A nanobody against catechol 2,3-dioxygenase

A phenylalanine on one strand of the target, flanked by other greasy side chains, was the landmark of this site, and two loops of the starting nanobody met over it. The target was catechol 2,3-dioxygenase from Streptosporangiaceae, possibly a single domain of it. All structures and binding effects here came from model predictions, and experiments might show something different.

The target sequence: MQAFLLLCDSAQPDLATGKIHMLGAGWSVTGPAVPPMTIAVFLRLSWSEASSPHEFSLDLVDDDGKPVTALSQEGDRPIQFSGNIGLDNAAQAAADENLRKIGLQSSFTVNVPPPPLNPGCHYKWAFTVDGEELSSIPFSIRPLPED

The starting nanobody, numbered sequentially rather than by an antibody scheme: EVQLLESGGGLVQAGDSLRLSCAASGRTISNLSVGWFRQAPGKEREFVAAIENDGLISYYADSVKGRFTISRDNAKNTVYLQMNSLKPEDTAIYYCAAGRGFLFDQPKKPKAYEYWGQGTQVTVSS

That phenylalanine was target F108. At the start, the binder's CDR2 ran alongside target residues 82 to 87, with backbone hydrogen bonds from binder S58 to target N84 and from binder L56 to target G86. CDR3 lay over target F108 and V110, while CDR1 reached target L15 and A16. A script chose the substitutions, and each mutant was built on the current lead and compared with it.

1. Changing I to T at position 57, in CDR2, was predicted to weaken binding greatly. The isoleucine had rested against target F56, I85 and F108, a hydrophobic cluster on the strands. Threonine is shorter and carries a hydroxyl, which probably suited that surface poorly, although the mutant could not be placed reliably enough to read its contacts. The starting design remained the current lead.

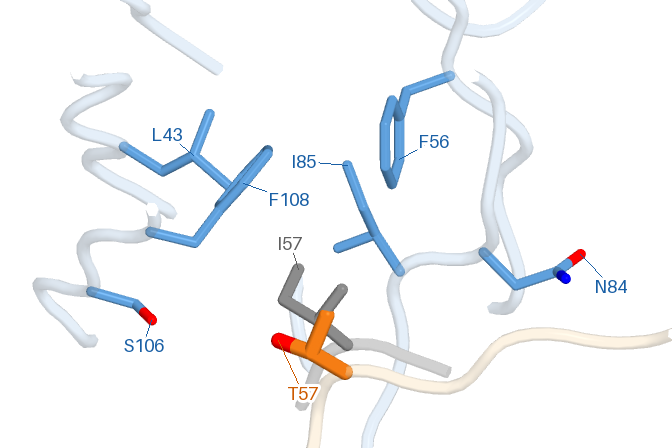
I to T at position 57, with the mutant laid onto the earlier pose near target F56, I85 and F108, showing the old side chain in gray, the new one in orange and target residues in blue. Each close-up shows one of several predicted models, with close polar atoms joined by dashes; the text counts only contacts that most of the models share.

2. With L to F at position 56, also in CDR2, the nanobody was expected to be a much weaker binder. The leucine had touched target L45, A50, I85, G86 and L87. The ring kept the backbone bond to target G86 and reached target L104 and S106, but left A50. Elsewhere, binder D54 lost its hydrogen bond to target S106, and binder N31 let go of target A16. The extra bulk may have disturbed its neighbours, and the substitution was dropped.

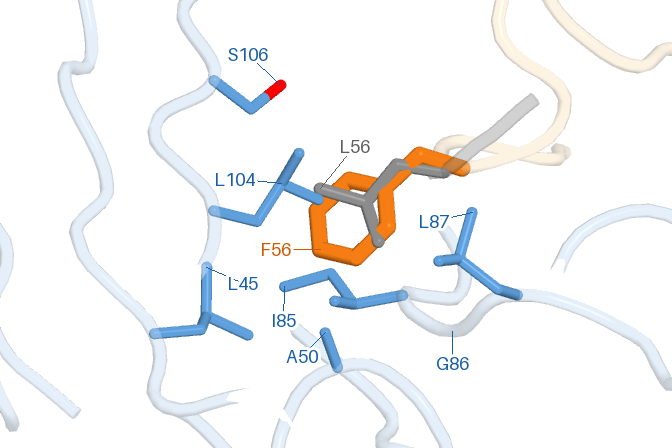
L to F at position 56, among target L45, A50, I85, L87, L104 and S106.

3. Changing I to F at position 57 was predicted to strengthen binding. The phenylalanine kept the contacts with target F56, I85 and F108 and extended to target L43. A larger, flat side chain probably filled this partly aromatic cluster more completely. Binder N31 lost target A16 here too, so that loss alone was unlikely to explain the previous result. This mutant became the current lead.

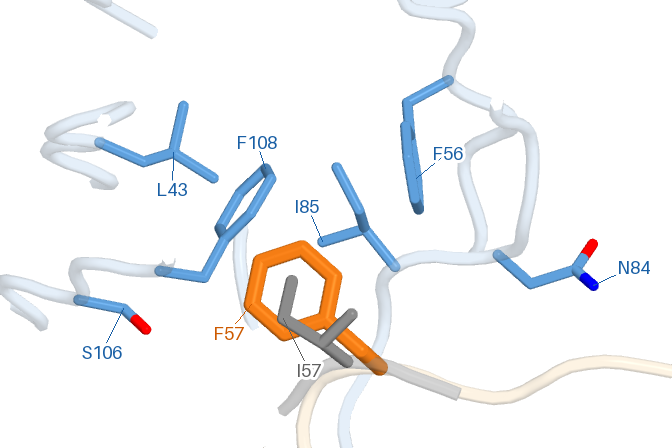
I to F at position 57, beside target L43, F56, I85 and F108.

4. Three CDR3 substitutions, G to A at position 101, F to R at position 102 and F to Y at position 104, were together predicted to be helpful. Position 101 gave up a faint touch on target L15. Position 102 traded packing against target F108 for a hydrogen bond to the backbone of target S107. Position 104 stayed on target F108 but exchanged target F56 and V110 for P13. Binder Y59 and P107 also settled onto target F81, and binder F57 reached target S106, although binder D54 lost its bond there. The loop may have found a better seat, but no single substitution could take the credit. All three were carried forward.

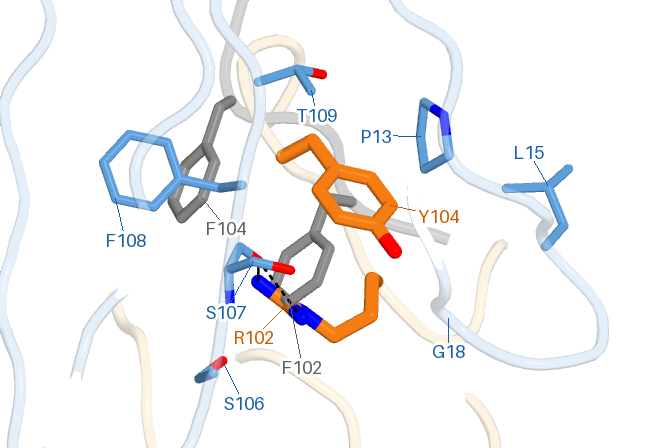
F to Y at position 104 and F to R at position 102, with target P13, S107 and F108.

5. Combining S to T at position 58 in CDR2 with A to V at position 101 and D to E at position 105 in CDR3 was predicted to be very harmful. Binder D105 had lain against target F81, T109 and V110 and hydrogen bonded to the backbone of N111, whereas the longer glutamate only grazed N111. The threonine kept the backbone pairing with target N84, and the valine brushed target P13. The pose shifted, and binder R102 lost its bond to target S107. A poorer fit at 105 was plausible, but the effects could not be separated. The current lead stayed.

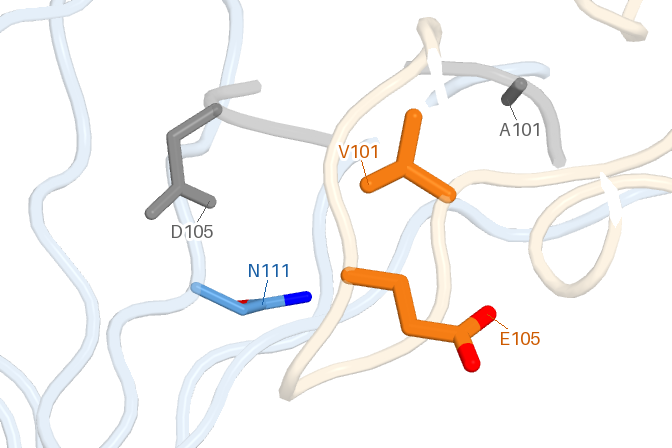
D to E at position 105 and A to V at position 101, with the old binder laid onto the new pose near target N111.

6. A mutant with G to R at position 55 and Y to Q at position 59 in CDR2, plus P to R at position 107 in CDR3, was expected to be a far weaker binder. The glycine had sat lightly by target G86, L87 and D88, while its replacement leaned on target A91. The tyrosine and proline had both covered target F81, and neither polar replacement did so. Binder R102 also lost its bond to target S107. Uncovering an aromatic side chain could have been costly, as could crowding position 55. None of these substitutions was kept.

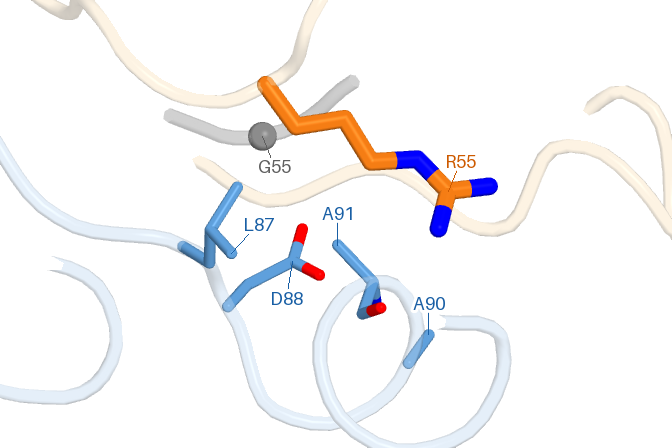
G to R at position 55, near target L87, D88, A90 and A91.

7. On its own, S to T at position 58 was predicted to be harmless, leaving binding about the same. The backbone pairing with target N84 persisted, with an added hydrogen bond to that residue, and binder Y104 gained one to the backbone of target G18. Position 58 seemed to work through its main chain, which serine and threonine could supply equally well. The current lead kept its serine.

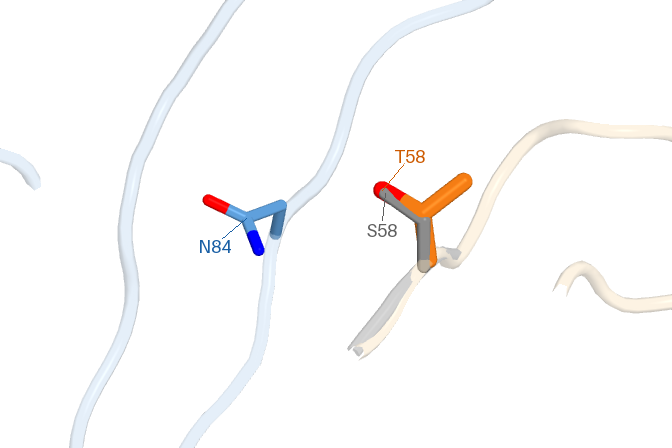
S to T at position 58, next to target N84.

8. Replacing Y with P at position 104, in CDR3, was predicted to weaken binding. The tyrosine had spanned target P13 and F108, but the proline reached only F108. The bond from binder R102 to target S107 disappeared, as did the packing of binder Y59 and P107 on target F81. Proline offers less surface and restricts the backbone, so it may have reshaped the loop. The tyrosine stayed.

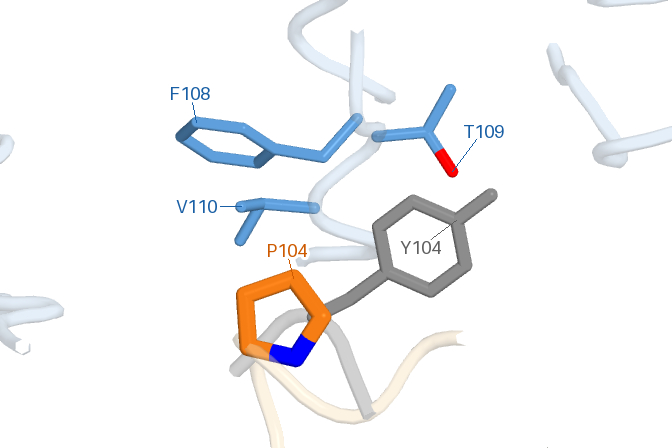
Y to P at position 104, with the old binder laid onto the new pose beside target F108, T109 and V110.

9. Together, S to T at position 58, G to V at position 99 and R to L at position 102 were predicted to weaken binding severely. The threonine again paired with target N84, and position 99 made no lasting target contact in either form. The leucine touched target P13 but could not replace the arginine's hydrogen bond to target S107. Since the threonine had been harmless alone, suspicion fell on the two CDR3 changes, through the missing bond or a loop that needed glycine's flexibility. The current lead was unchanged.

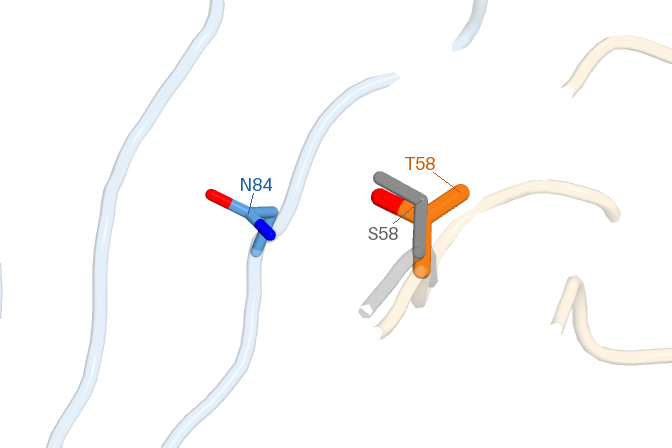
S to T at position 58 in this triple mutant, beside target N84.

10. Taken alone, A to V at position 101 was predicted to be harmful. Neither residue held a steady contact with the target, so direct contacts did not explain the result. Binder Y59 and D105 both lost target F81, and binder L56 lost target L104, suggesting that the branched side chain acted through the shape of CDR3. It may also have contributed to the larger decline in mutant 5. The alanine was retained.

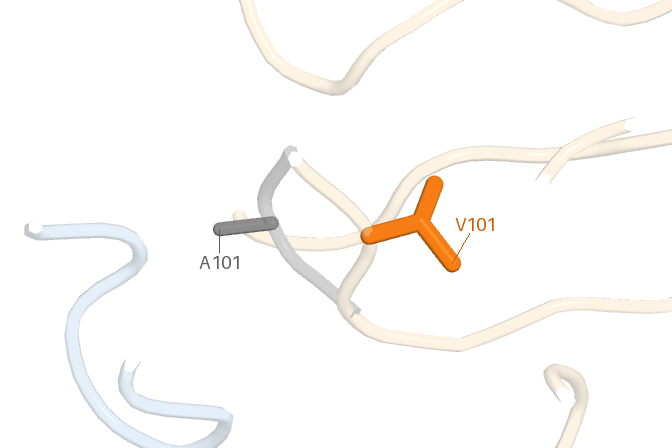
A to V at position 101, with the old binder laid onto the new pose and no target residue close enough to be drawn.

11. Changing L to P at position 56 gave what was expected to be a much weaker binder. In the current lead, the leucine packed against target I85, G86, L87 and L104, and its backbone bonded to G86. No dependable pose emerged for the mutant. Proline lacks the amide hydrogen used in strand pairing and has little reach, so it probably compromised both roles. The leucine stayed.

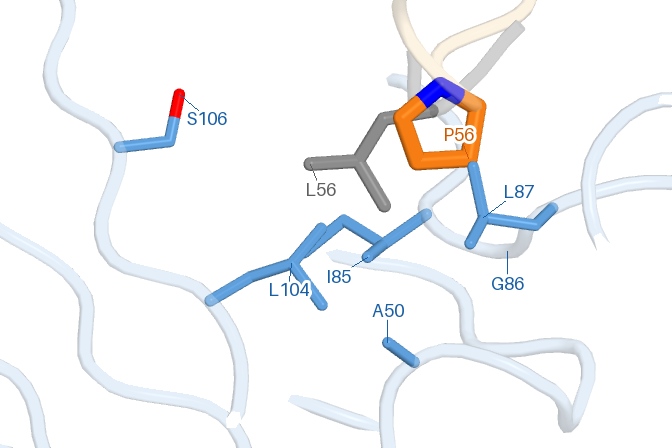
L to P at position 56, with the mutant laid onto the earlier pose near target I85, G86, L87 and L104.

12. The combination of F to L at position 57, R to K at position 102 and D to S at position 105 was predicted to be strongly harmful. The leucine held only target I85, giving up L43, F56, S106 and F108. The lysine skimmed target S107 without the arginine's hydrogen bond, and binder Y104 came off target F108. The serine preserved much of the aspartate's role, including the bond to target N111. Lost hydrophobic packing was a likely cause, though not an isolated one, and the mutant was set aside.

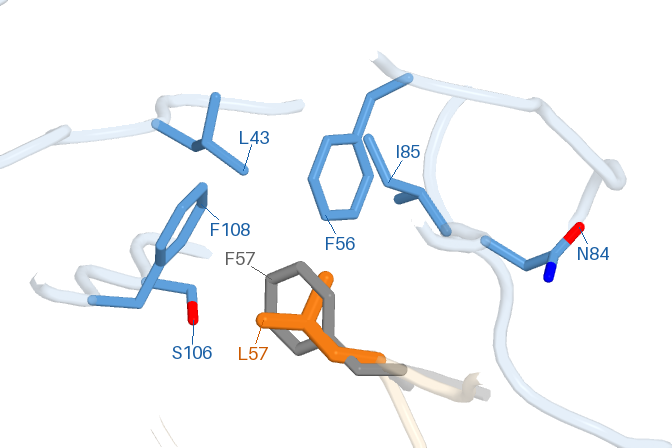
F to L at position 57, with target L43, F56, I85 and F108.

13. Changing G to D at position 55 was predicted to weaken binding sharply. Like the arginine in mutant 6, the aspartate met target A91 in place of the glycine's light contacts with target G86, L87 and D88. Binder Y59 and P107 also lost target F81. Repulsion from target D88 was possible, but with both charges appearing in poor mutants, a need for glycine's small size or flexibility was the simpler inference. The glycine remained.

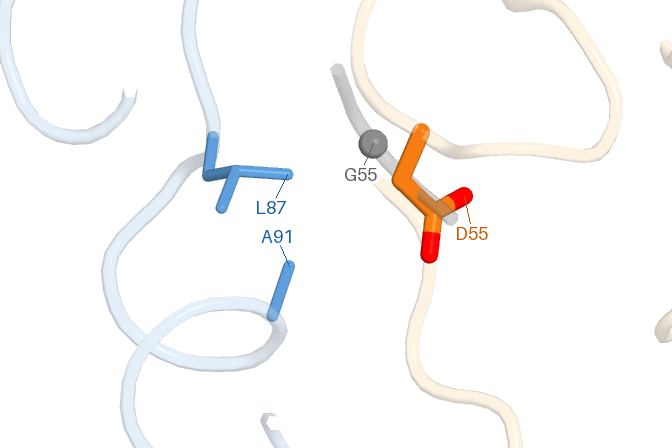
G to D at position 55, near target L87 and A91.

14. With D to N at position 54, in CDR2, the nanobody was expected to be a stronger binder. The aspartate had only brushed target L87 and A91. The asparagine did likewise and also grazed target S106, while binder A101 gained packing on target L15. These small changes did not fully explain the gain, but a neutral amide may have been easier to accommodate near hydrophobic residues and the acidic target D88. This mutant became the current lead.

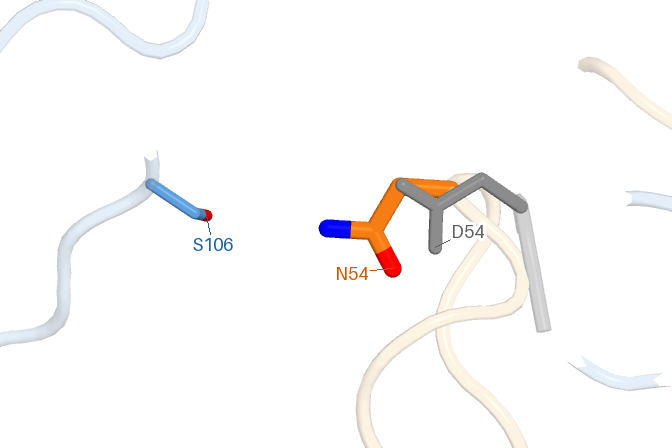
D to N at position 54, beside target S106.

15. Changing F to T at position 57 was predicted to be highly harmful. The threonine still touched target F56 and F108 but lost L43, I85 and S106. As in mutant 1, a small, polar residue apparently left the hydrophobic cluster underfilled. The phenylalanine was kept.

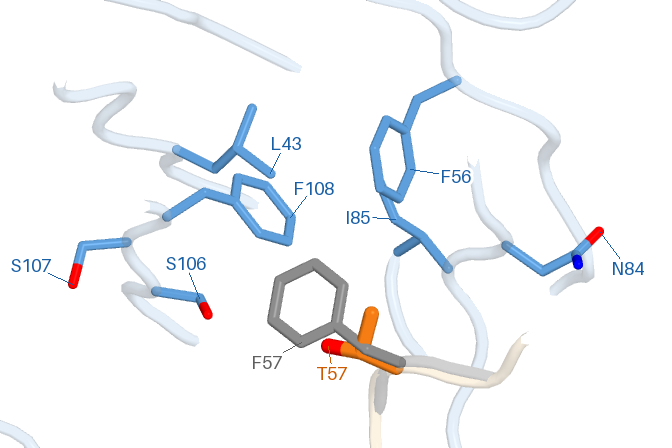
F to T at position 57, among target L43, F56, I85, S106 and F108.

The best design overall was mutant 14, which was predicted to bind far more strongly than the start and had a confidently modelled interface. It carried N54, F57, A101, R102 and Y104 as its new residues.

Its sequence: EVQLLESGGGLVQAGDSLRLSCAASGRTISNLSVGWFRQAPGKEREFVAAIENNGLFSYYADSVKGRFTISRDNAKNTVYLQMNSLKPEDTAIYYCAAGRARLYDQPKKPKAYEYWGQGTQVTVSS

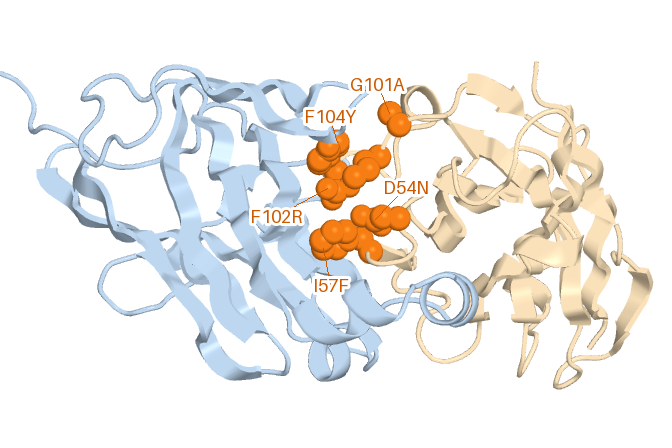
The whole final complex, with the target in pale blue, the binder in pale orange and the side chains that differ from the start as orange spheres.

The predictions favored a binder whose CDR2 paired backbone to backbone with target N84, G86 and D88, with framework R72 forming a salt bridge to D88. The clearest preference was for phenylalanine at binder position 57, filling the cluster of target L43, F56, I85 and F108. Beside it, the preferred residues were leucine at 56, glycine at 55 and neutral asparagine at 54, while 58 accepted serine or threonine.

In CDR3, the predictions favored a small residue at 101 and tyrosine at 104, across target P13 and F108. Binder R102 and D105 bonded to the target backbone at S107 and N111, and binder Y59 and P107 covered target F81, although these four positions were only ever changed in combinations. The choices to avoid were threonine at 57, phenylalanine or proline at 56, a charged side chain at 55, valine at 101 and proline at 104.